Antibody Fv variants against an AlpA family transcriptional regulator

The target was an AlpA family transcriptional regulator from Psychrobacter: MPTTTLPLEGMSRASTILPLLPFGSTTLWQWSKNGKFPTPVKLSPTITAWRNRDVLNWLEQWHLDESEINNSVNNEVGGC

The starting Fv, with VH and VL each numbered sequentially, was: VH: EVTLKESGPALVKPTQTLTLTCTFSGFSLSDDRNAVGWIRQPPGKALEWLANIDSKDKKYYNPSLKNRLTISKDTSKNQVVLTMTNMDPVDTATYYCARLEMGAYDVWGQGTMVTVSS VL: DIQMTQSPSSLSASVGDRVTITCLASEDVDISLAWYQQKPGKAPKLLIYAADVLESGVPSRFSGSGSGTDYTLTISSLQPEDFATYYCQQQDKFPLTFGGGTKVEIK

Co-folded model of the target and the binder:
Amino acid sequence: MPTTTLPLEGMSRASTILPLLPFGSTTLWQWSKNGKFPTPVKLSPTITAWRNRDVLNWLEQWHLDESEINNSVNNEVGGC
Amino acid sequence: EVTLKESGPALVKPTQTLTLTCTFSGFSLSDDRNAVGWIRQPPGKALEWLANIDSKDKKYYNPSLKNRLTISKDTSKNQVVLTMTNMDPVDTATYYCARLEMGAYDVWGQGTMVTVSS
Amino acid sequence: DIQMTQSPSSLSASVGDRVTITCLASEDVDISLAWYQQKPGKAPKLLIYAADVLESGVPSRFSGSGSGTDYTLTISSLQPEDFATYYCQQQDKFPLTFGGGTKVEIK
């Protein structure tokens, strides 16, 4: 059930996206600085926000990477 | 390494205009993530924000200073300049410039003490 | 303008004590709050931004918490080098505003 998703359009501040992320506030800000998470947009000189579509795309890629790890383990079980 | 350094006169007479220059290195105001601000601190007193300028030349001023402030930048020289008109002894303070990144002043200059007296 | 009220204005504590400093904003600043440390004769140093994110190189004994209008800086085990004045600052709305400061003295 997608009760904890963002709207596809628009922008969200840290307080809105943090509950959806597999990491906390420290990683959000560090990874936004070093490029491991999408680059935020300044809505004003002091307000930083992320494009909802960028956050959702990052989460999609994160889940795909998790799936590839699981597939590697399952390949050793053998398939038919 | 990110550094900032304030320069300008140490002594100013009342009514004169103060001009302070912030020279920085390790980042650029062509990068939308960065801005530079000015903060002052009278001896023994709290910090007071003065002004901010960002990469798009948007300028913000402390309204309590009633249009006495002007901030400008020269991106090619990595400089930000603050002018403050009609100086008064109450404006005696240490003046800092600092980089604003991700909503906080993460790197500060060492500060320059400006004394306003006859 | 958003008024930032820090308490206490000063305190004395022993090495090893847990120290708590509070910062109250006159309106919601949505975790857009920073904490700075300033030692005598030195420029302020950023400790915490976004209410609870430690700046690189800051010891883990420092932590931040809070939301809305109520924010707290905690030093879990006070060290002699923590003698300083601490300032909060909201960064949600211009003009940016600082708290009045909390002077921490080591005894």

All structures and binding outcomes here were predicted by computer, and none was measured.

1. The replacement VL D52→Q was expected to reduce affinity relative to the starting design, which remained the reference. In CDR-L2, the aspartate had formed a hydrogen bond with S25, on a target helix. Glutamine can also form hydrogen bonds, but it is longer and uncharged. The variant could not be placed reliably on the target, so the fate of that bond was unknown.

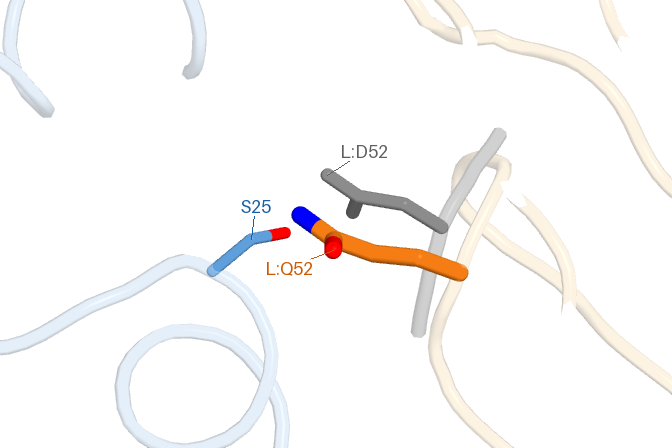
VL D52→Q is shown beside target S25, with the old side chain in gray, the new one in orange and the target in blue. Throughout, dashed lines are the polar contacts of just the one model drawn; the text follows the consensus of the predictions, so the two can differ.

2. VH R33→W, in CDR-H1, was also expected to reduce affinity and was set aside. The arginine had only grazed target K42, and the variant had no dependable binding geometry. A rigid indole may have fitted poorly where a flexible, charged chain had been, but so marginal a contact did not explain the loss.

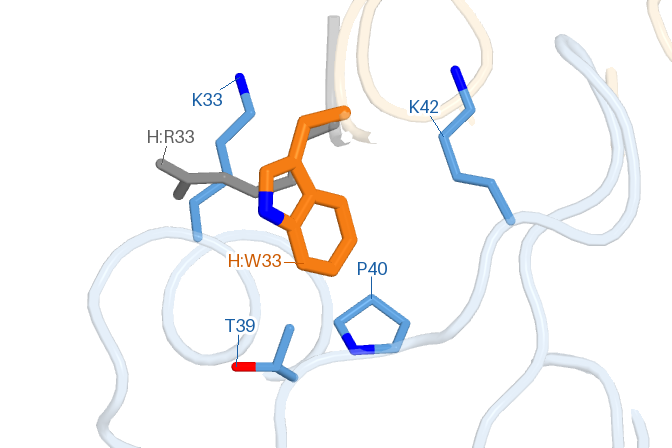
VH R33→W is shown with target K33, T39, P40 and K42.

3. With VL I31→L, affinity was expected to be greatly enhanced, and this variant became the reference. Both side chains packed against target S15 from CDR-L1, so no new partner accounted for the gain. The two residues are isomers, with isoleucine branching at the β carbon and leucine one carbon farther out. That shape may have suited the helix surface or the loop backbone better.

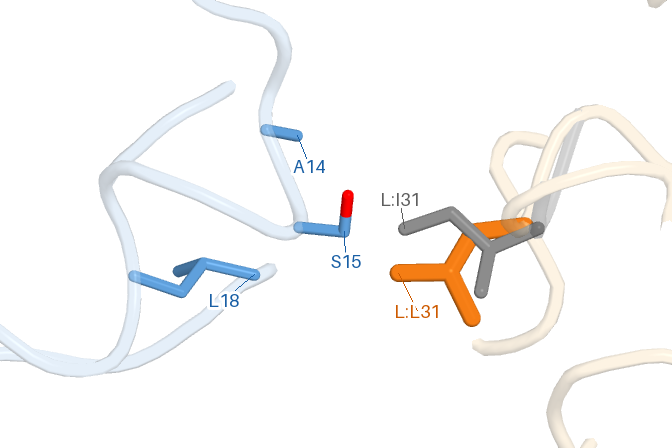
VL I31→L is shown with target A14, S15 and L18.

4. VL V53→Y was expected to reduce affinity sharply, so valine stayed. This CDR-L2 residue had nestled against S25, T26 and W29 on a target helix. No trustworthy arrangement of the complex emerged with tyrosine. A small side chain that already touches several neighbours often has little spare room, and the ring probably crowded the helix.

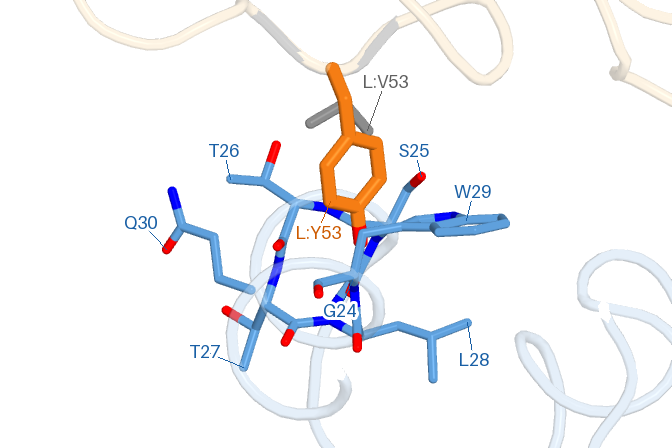
VL V53→Y, laid onto the earlier design's pose, is shown with target residues G24 to Q30, including S25, T26 and W29.

5. The CDR-L3 replacement VL D92→L was expected to reduce affinity and was not kept. Aspartate had made a salt bridge with target R13, whereas leucine only brushed target R13, T46 and I47. Nearby, VL D30 traded its packing against R13 for a backbone hydrogen bond, and VL Q91 stopped packing against T46. Loose hydrophobic contact was apparently a poor substitute for a charge pair.

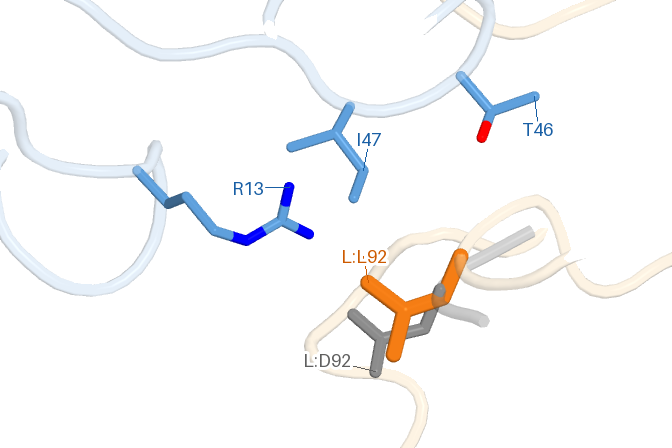
VL D92→L is shown with target R13, T46 and I47.

6. For VL D30→G, a large reduction in affinity was expected, and the reference stood. From CDR-L1, the aspartate had packed against target R13, formed a salt bridge with it and hydrogen bonded to target S15. The variant's placement was uncertain. Glycine has no side chain to make those interactions, and its flexibility may also have loosened the loop.

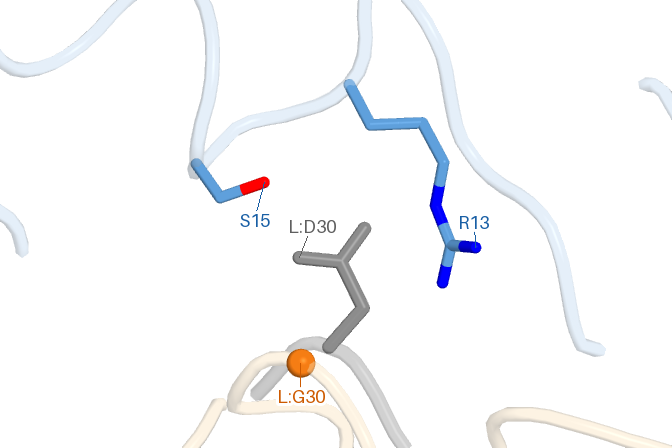
VL D30→G is shown with target R13 and S15.

7. At the same position, VL D30→I was likewise expected to reduce affinity greatly, so aspartate was retained. Again the complex could not be modelled with confidence. Isoleucine offered bulk and a more constrained backbone, but no charge for target R13 and no side-chain acceptor for target S15. Taken with the glycine result, this suggested that the carboxylate mattered more than simply filling the space.

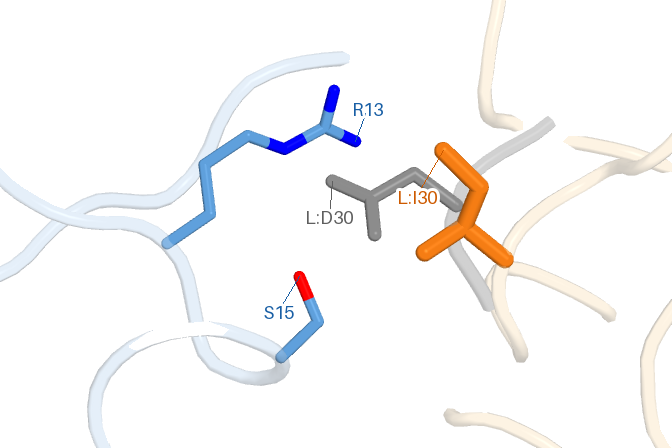
VL D30→I is shown with target R13 and S15.

8. VL Q91→Y was expected to enhance affinity, and it joined VL L31 in the reference. Like glutamine, the tyrosine in CDR-L3 packed against target T46 and hydrogen bonded to it through the binder's backbone. Such a bond can survive a change of side chain. The contacts did not distinguish the two residues, although a broad, rigid ring may have given T46 a firmer surface to rest on.

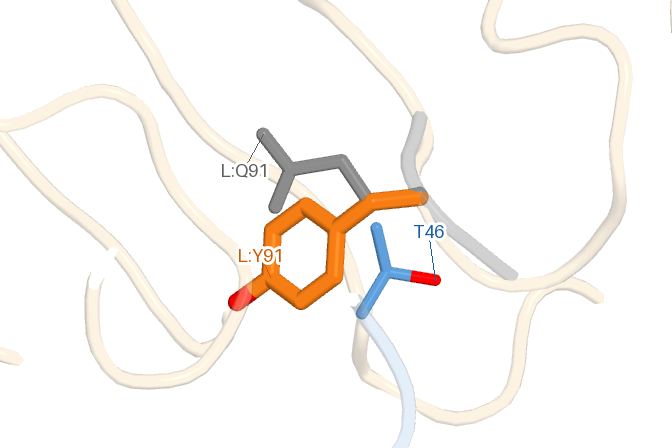
VL Q91→Y is shown with target T46.

9. In CDR-H3, VH G103→N was expected to reduce affinity and was dropped. Glycine had made only glancing contact with target P45 and T46. Asparagine packed against target W29, but VH R33 lost a backbone hydrogen bond to target K42 that was present in the reference. Making room for a side chain may have strained or shifted the loop, at a cost greater than the new contact repaid.

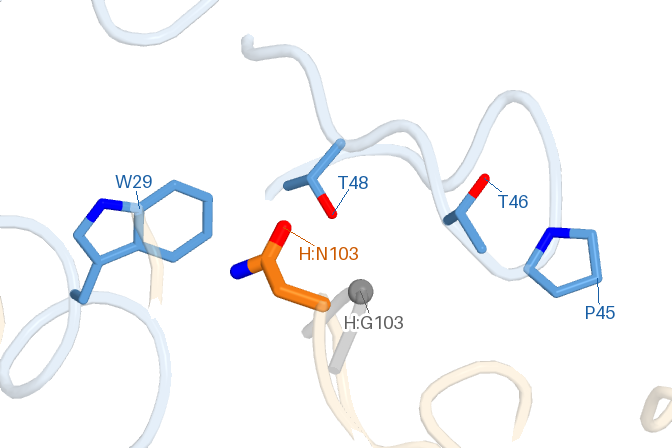
VH G103→N is shown with target W29, P45, T46 and T48.

10. The variant carrying VL S32→Y was expected to have reduced affinity, leaving the reference unchanged. Serine in CDR-L1 had hydrogen bonded to target R13. Tyrosine instead lay against target R13 and W29 and bonded to the backbone of target T48, while VL F94 lost its packing against target T46. The added contacts did not improve the prediction, perhaps because the ring disturbed the polar arrangement around R13.

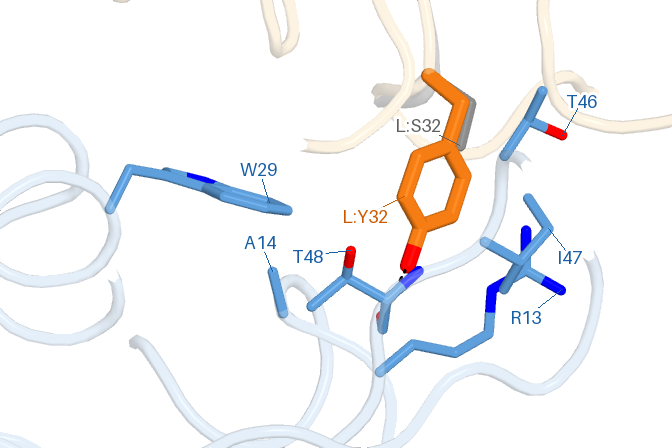
VL S32→Y is shown with nearby target residues, including R13, W29, T46 and T48.

11. VL D92→Y was expected to reduce affinity, and aspartate again stayed. Its salt bridge with target R13 gave way to packing by the tyrosine. VL D30 also stopped packing against R13, while VH D54 gained contact with target P45. Aromatic rings can pair well with arginine, but both leucine and tyrosine had now fallen short here, which pointed to a preference for negative charge.

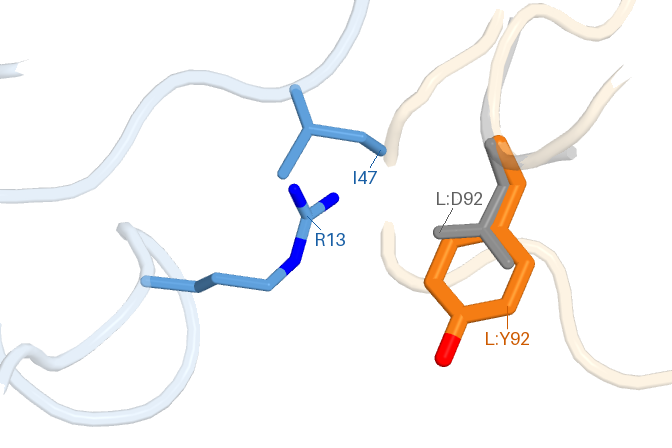
VL D92→Y is shown with target R13 and I47.

12. VL V29→I was expected to leave affinity about the same and was not carried forward. Either residue at this CDR-L1 position lay at the very edge of contact with target R13. The extra carbon found no new partner, which was consistent with a position that contributed little directly to the interface.

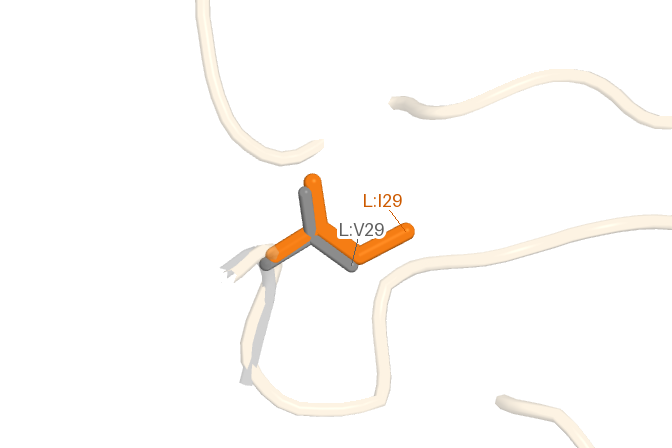
VL V29→I is shown with no target residue near enough to be drawn.

13. Little change in affinity was expected from VH E101→D, so the reference kept glutamate. That CDR-H3 residue had formed a salt bridge with target K33. The shorter aspartate scarcely reached the lysine, and the positive charge of VH R33 now lay close to it. Both changes looked unfavourable, so the contacts did not explain the neutral result. The bridge may have been worth little, as is common when water competes for the charges.

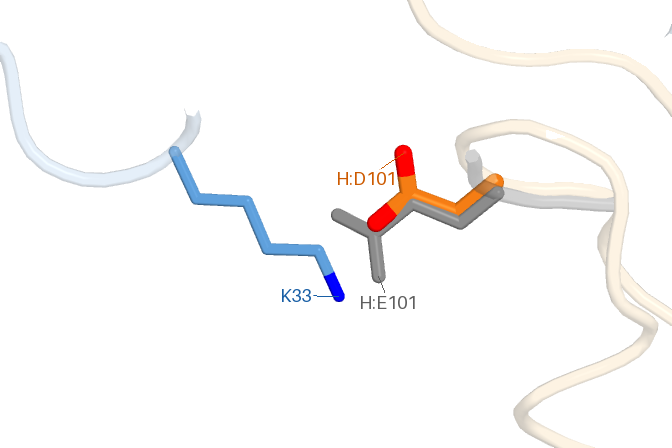
VH E101→D is shown with target K33.

14. The neighbouring replacement VH L100→I was expected to enhance affinity and was added to the reference. Leucine had packed against target P45 and T46, whereas isoleucine kept only P45. VH A35 gained packing against P45, as did VH Y60 against target S44. Meanwhile, VL F94 lost its packing with P45 and T46, and VL D30 its packing with target R13. The β-branched side chain may have let this target loop settle more snugly against VH.

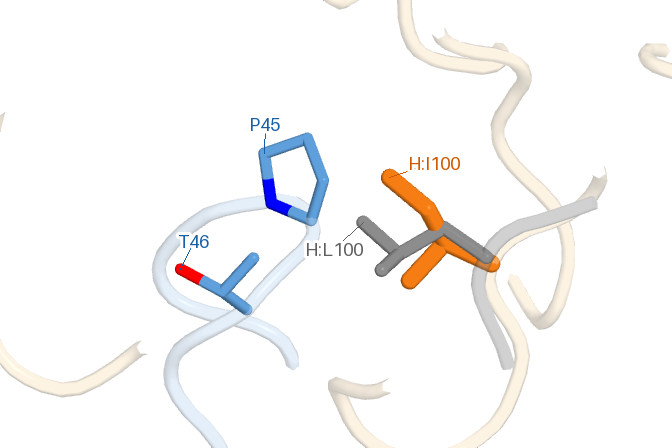
VH L100→I is shown with target P45 and T46.

15. VL D30→E was expected to reduce affinity and was not adopted. Glutamate preserved the hydrogen bond to target S15 but lost the salt bridge with target R13, despite carrying the same charge. Its extra methylene probably put the carboxylate where it could no longer serve both partners. Alongside glycine and isoleucine, it suggested that this position depended on both charge and reach.

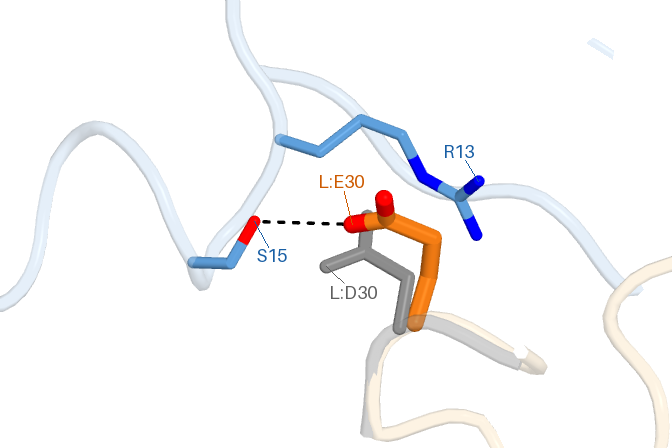
VL D30→E is shown with target R13 and S15.

16. With VL D52→Y, reduced affinity was expected, and the reference was retained. The hydrogen bond to target S25 disappeared, and the ring only skimmed target S25 and T26. Like glutamine earlier, tyrosine removed a negative charge, and it seemed to offer too little packing in return.

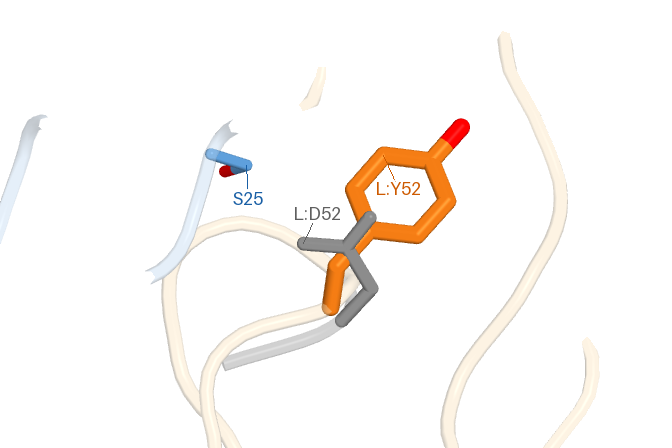
VL D52→Y is shown with target S25.

17. VL D52→E was expected to leave affinity essentially unchanged, so aspartate remained. Glutamate rested against target S25 without the original hydrogen bond. That bond therefore appeared dispensable, and since both neutral replacements had fared worse, charge may have been the more important property. No salt bridge was seen at this position to support that reading.

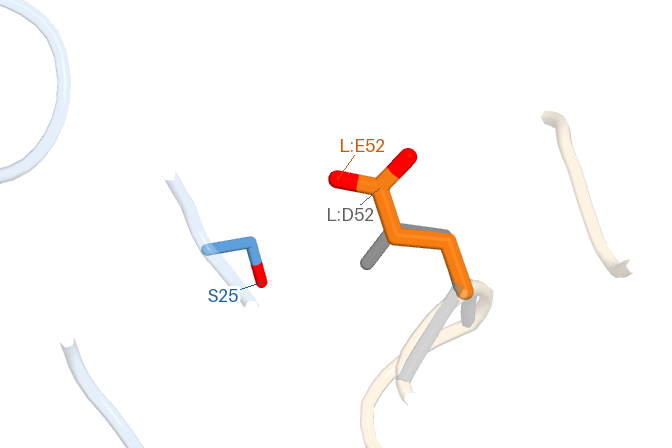
VL D52→E is shown with target S25.

18. VH I100→M was expected to reduce affinity, and isoleucine was kept. Methionine packed against target P45 and T46, as leucine had. VL F94 regained its packing with both, and VL D30 with target R13, but the contacts of VH A35 with P45 and VH Y60 with target S44 were lost. Leucine and methionine thus shared a contact pattern and both ranked below isoleucine, supporting the idea that the loop's fit against VH mattered more.

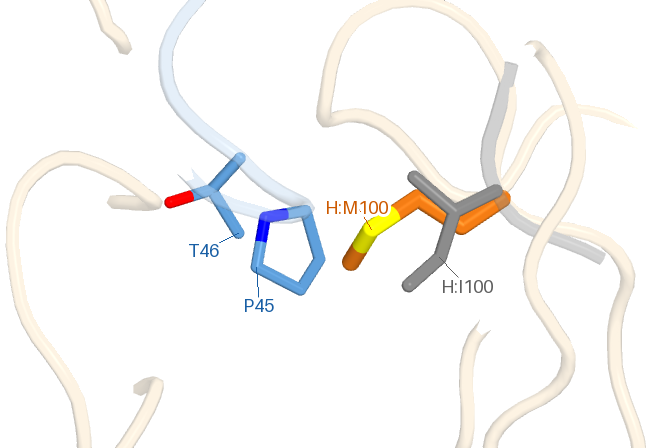
VH I100→M is shown with target P45 and T46.

The best design overall combined VL I31→L, VL Q91→Y and VH L100→I. Its interface was modelled with confidence, and its affinity was expected to be greatly enhanced over that of the starting Fv.

Its sequence was: VH: EVTLKESGPALVKPTQTLTLTCTFSGFSLSDDRNAVGWIRQPPGKALEWLANIDSKDKKYYNPSLKNRLTISKDTSKNQVVLTMTNMDPVDTATYYCARIEMGAYDVWGQGTMVTVSS VL: DIQMTQSPSSLSASVGDRVTITCLASEDVDLSLAWYQQKPGKAPKLLIYAADVLESGVPSRFSGSGSGTDYTLTISSLQPEDFATYYCQQYDKFPLTFGGGTKVEIK

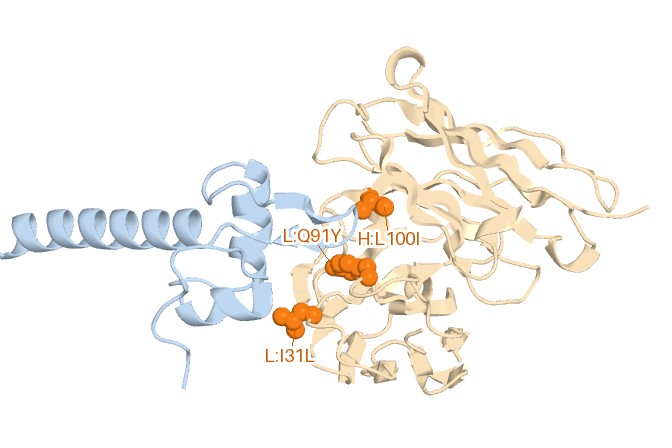
The whole final complex is shown with the target in pale blue, the binder in pale orange and the side chains that differ from the start as orange spheres.

Around target R13 and S15, the predictions favoured short polar side chains: aspartates at VL 30 and VL 92 for salt bridges, and serine at VL 32 for a hydrogen bond. Beside them, leucine was strongly preferred to isoleucine at VL 31. The target helix bearing S25, T26 and W29 was met by compact VL V53 and an acidic residue of either length at VL 52. VL Y49, VL A50 and VH M102 also packed against W29, although they were never varied. At target S44, P45 and T46, the predictions favoured β-branched isoleucine at VH 100 and aromatic tyrosine at VL 91, with supporting contacts from VH A35, VH Y60 and VL L96.

The predictions argued against removing the charge at VL 30, VL 52 or VL 92, lengthening VL D30, placing large rings at VL 32, VL 53 or VH 33, and exchanging VH G103 for asparagine. Conservative changes at VL 29 and VH 101 made little difference. Overall, they favoured keeping the polar cluster around target R13 intact while refining the shape of side chains that already packed against the target.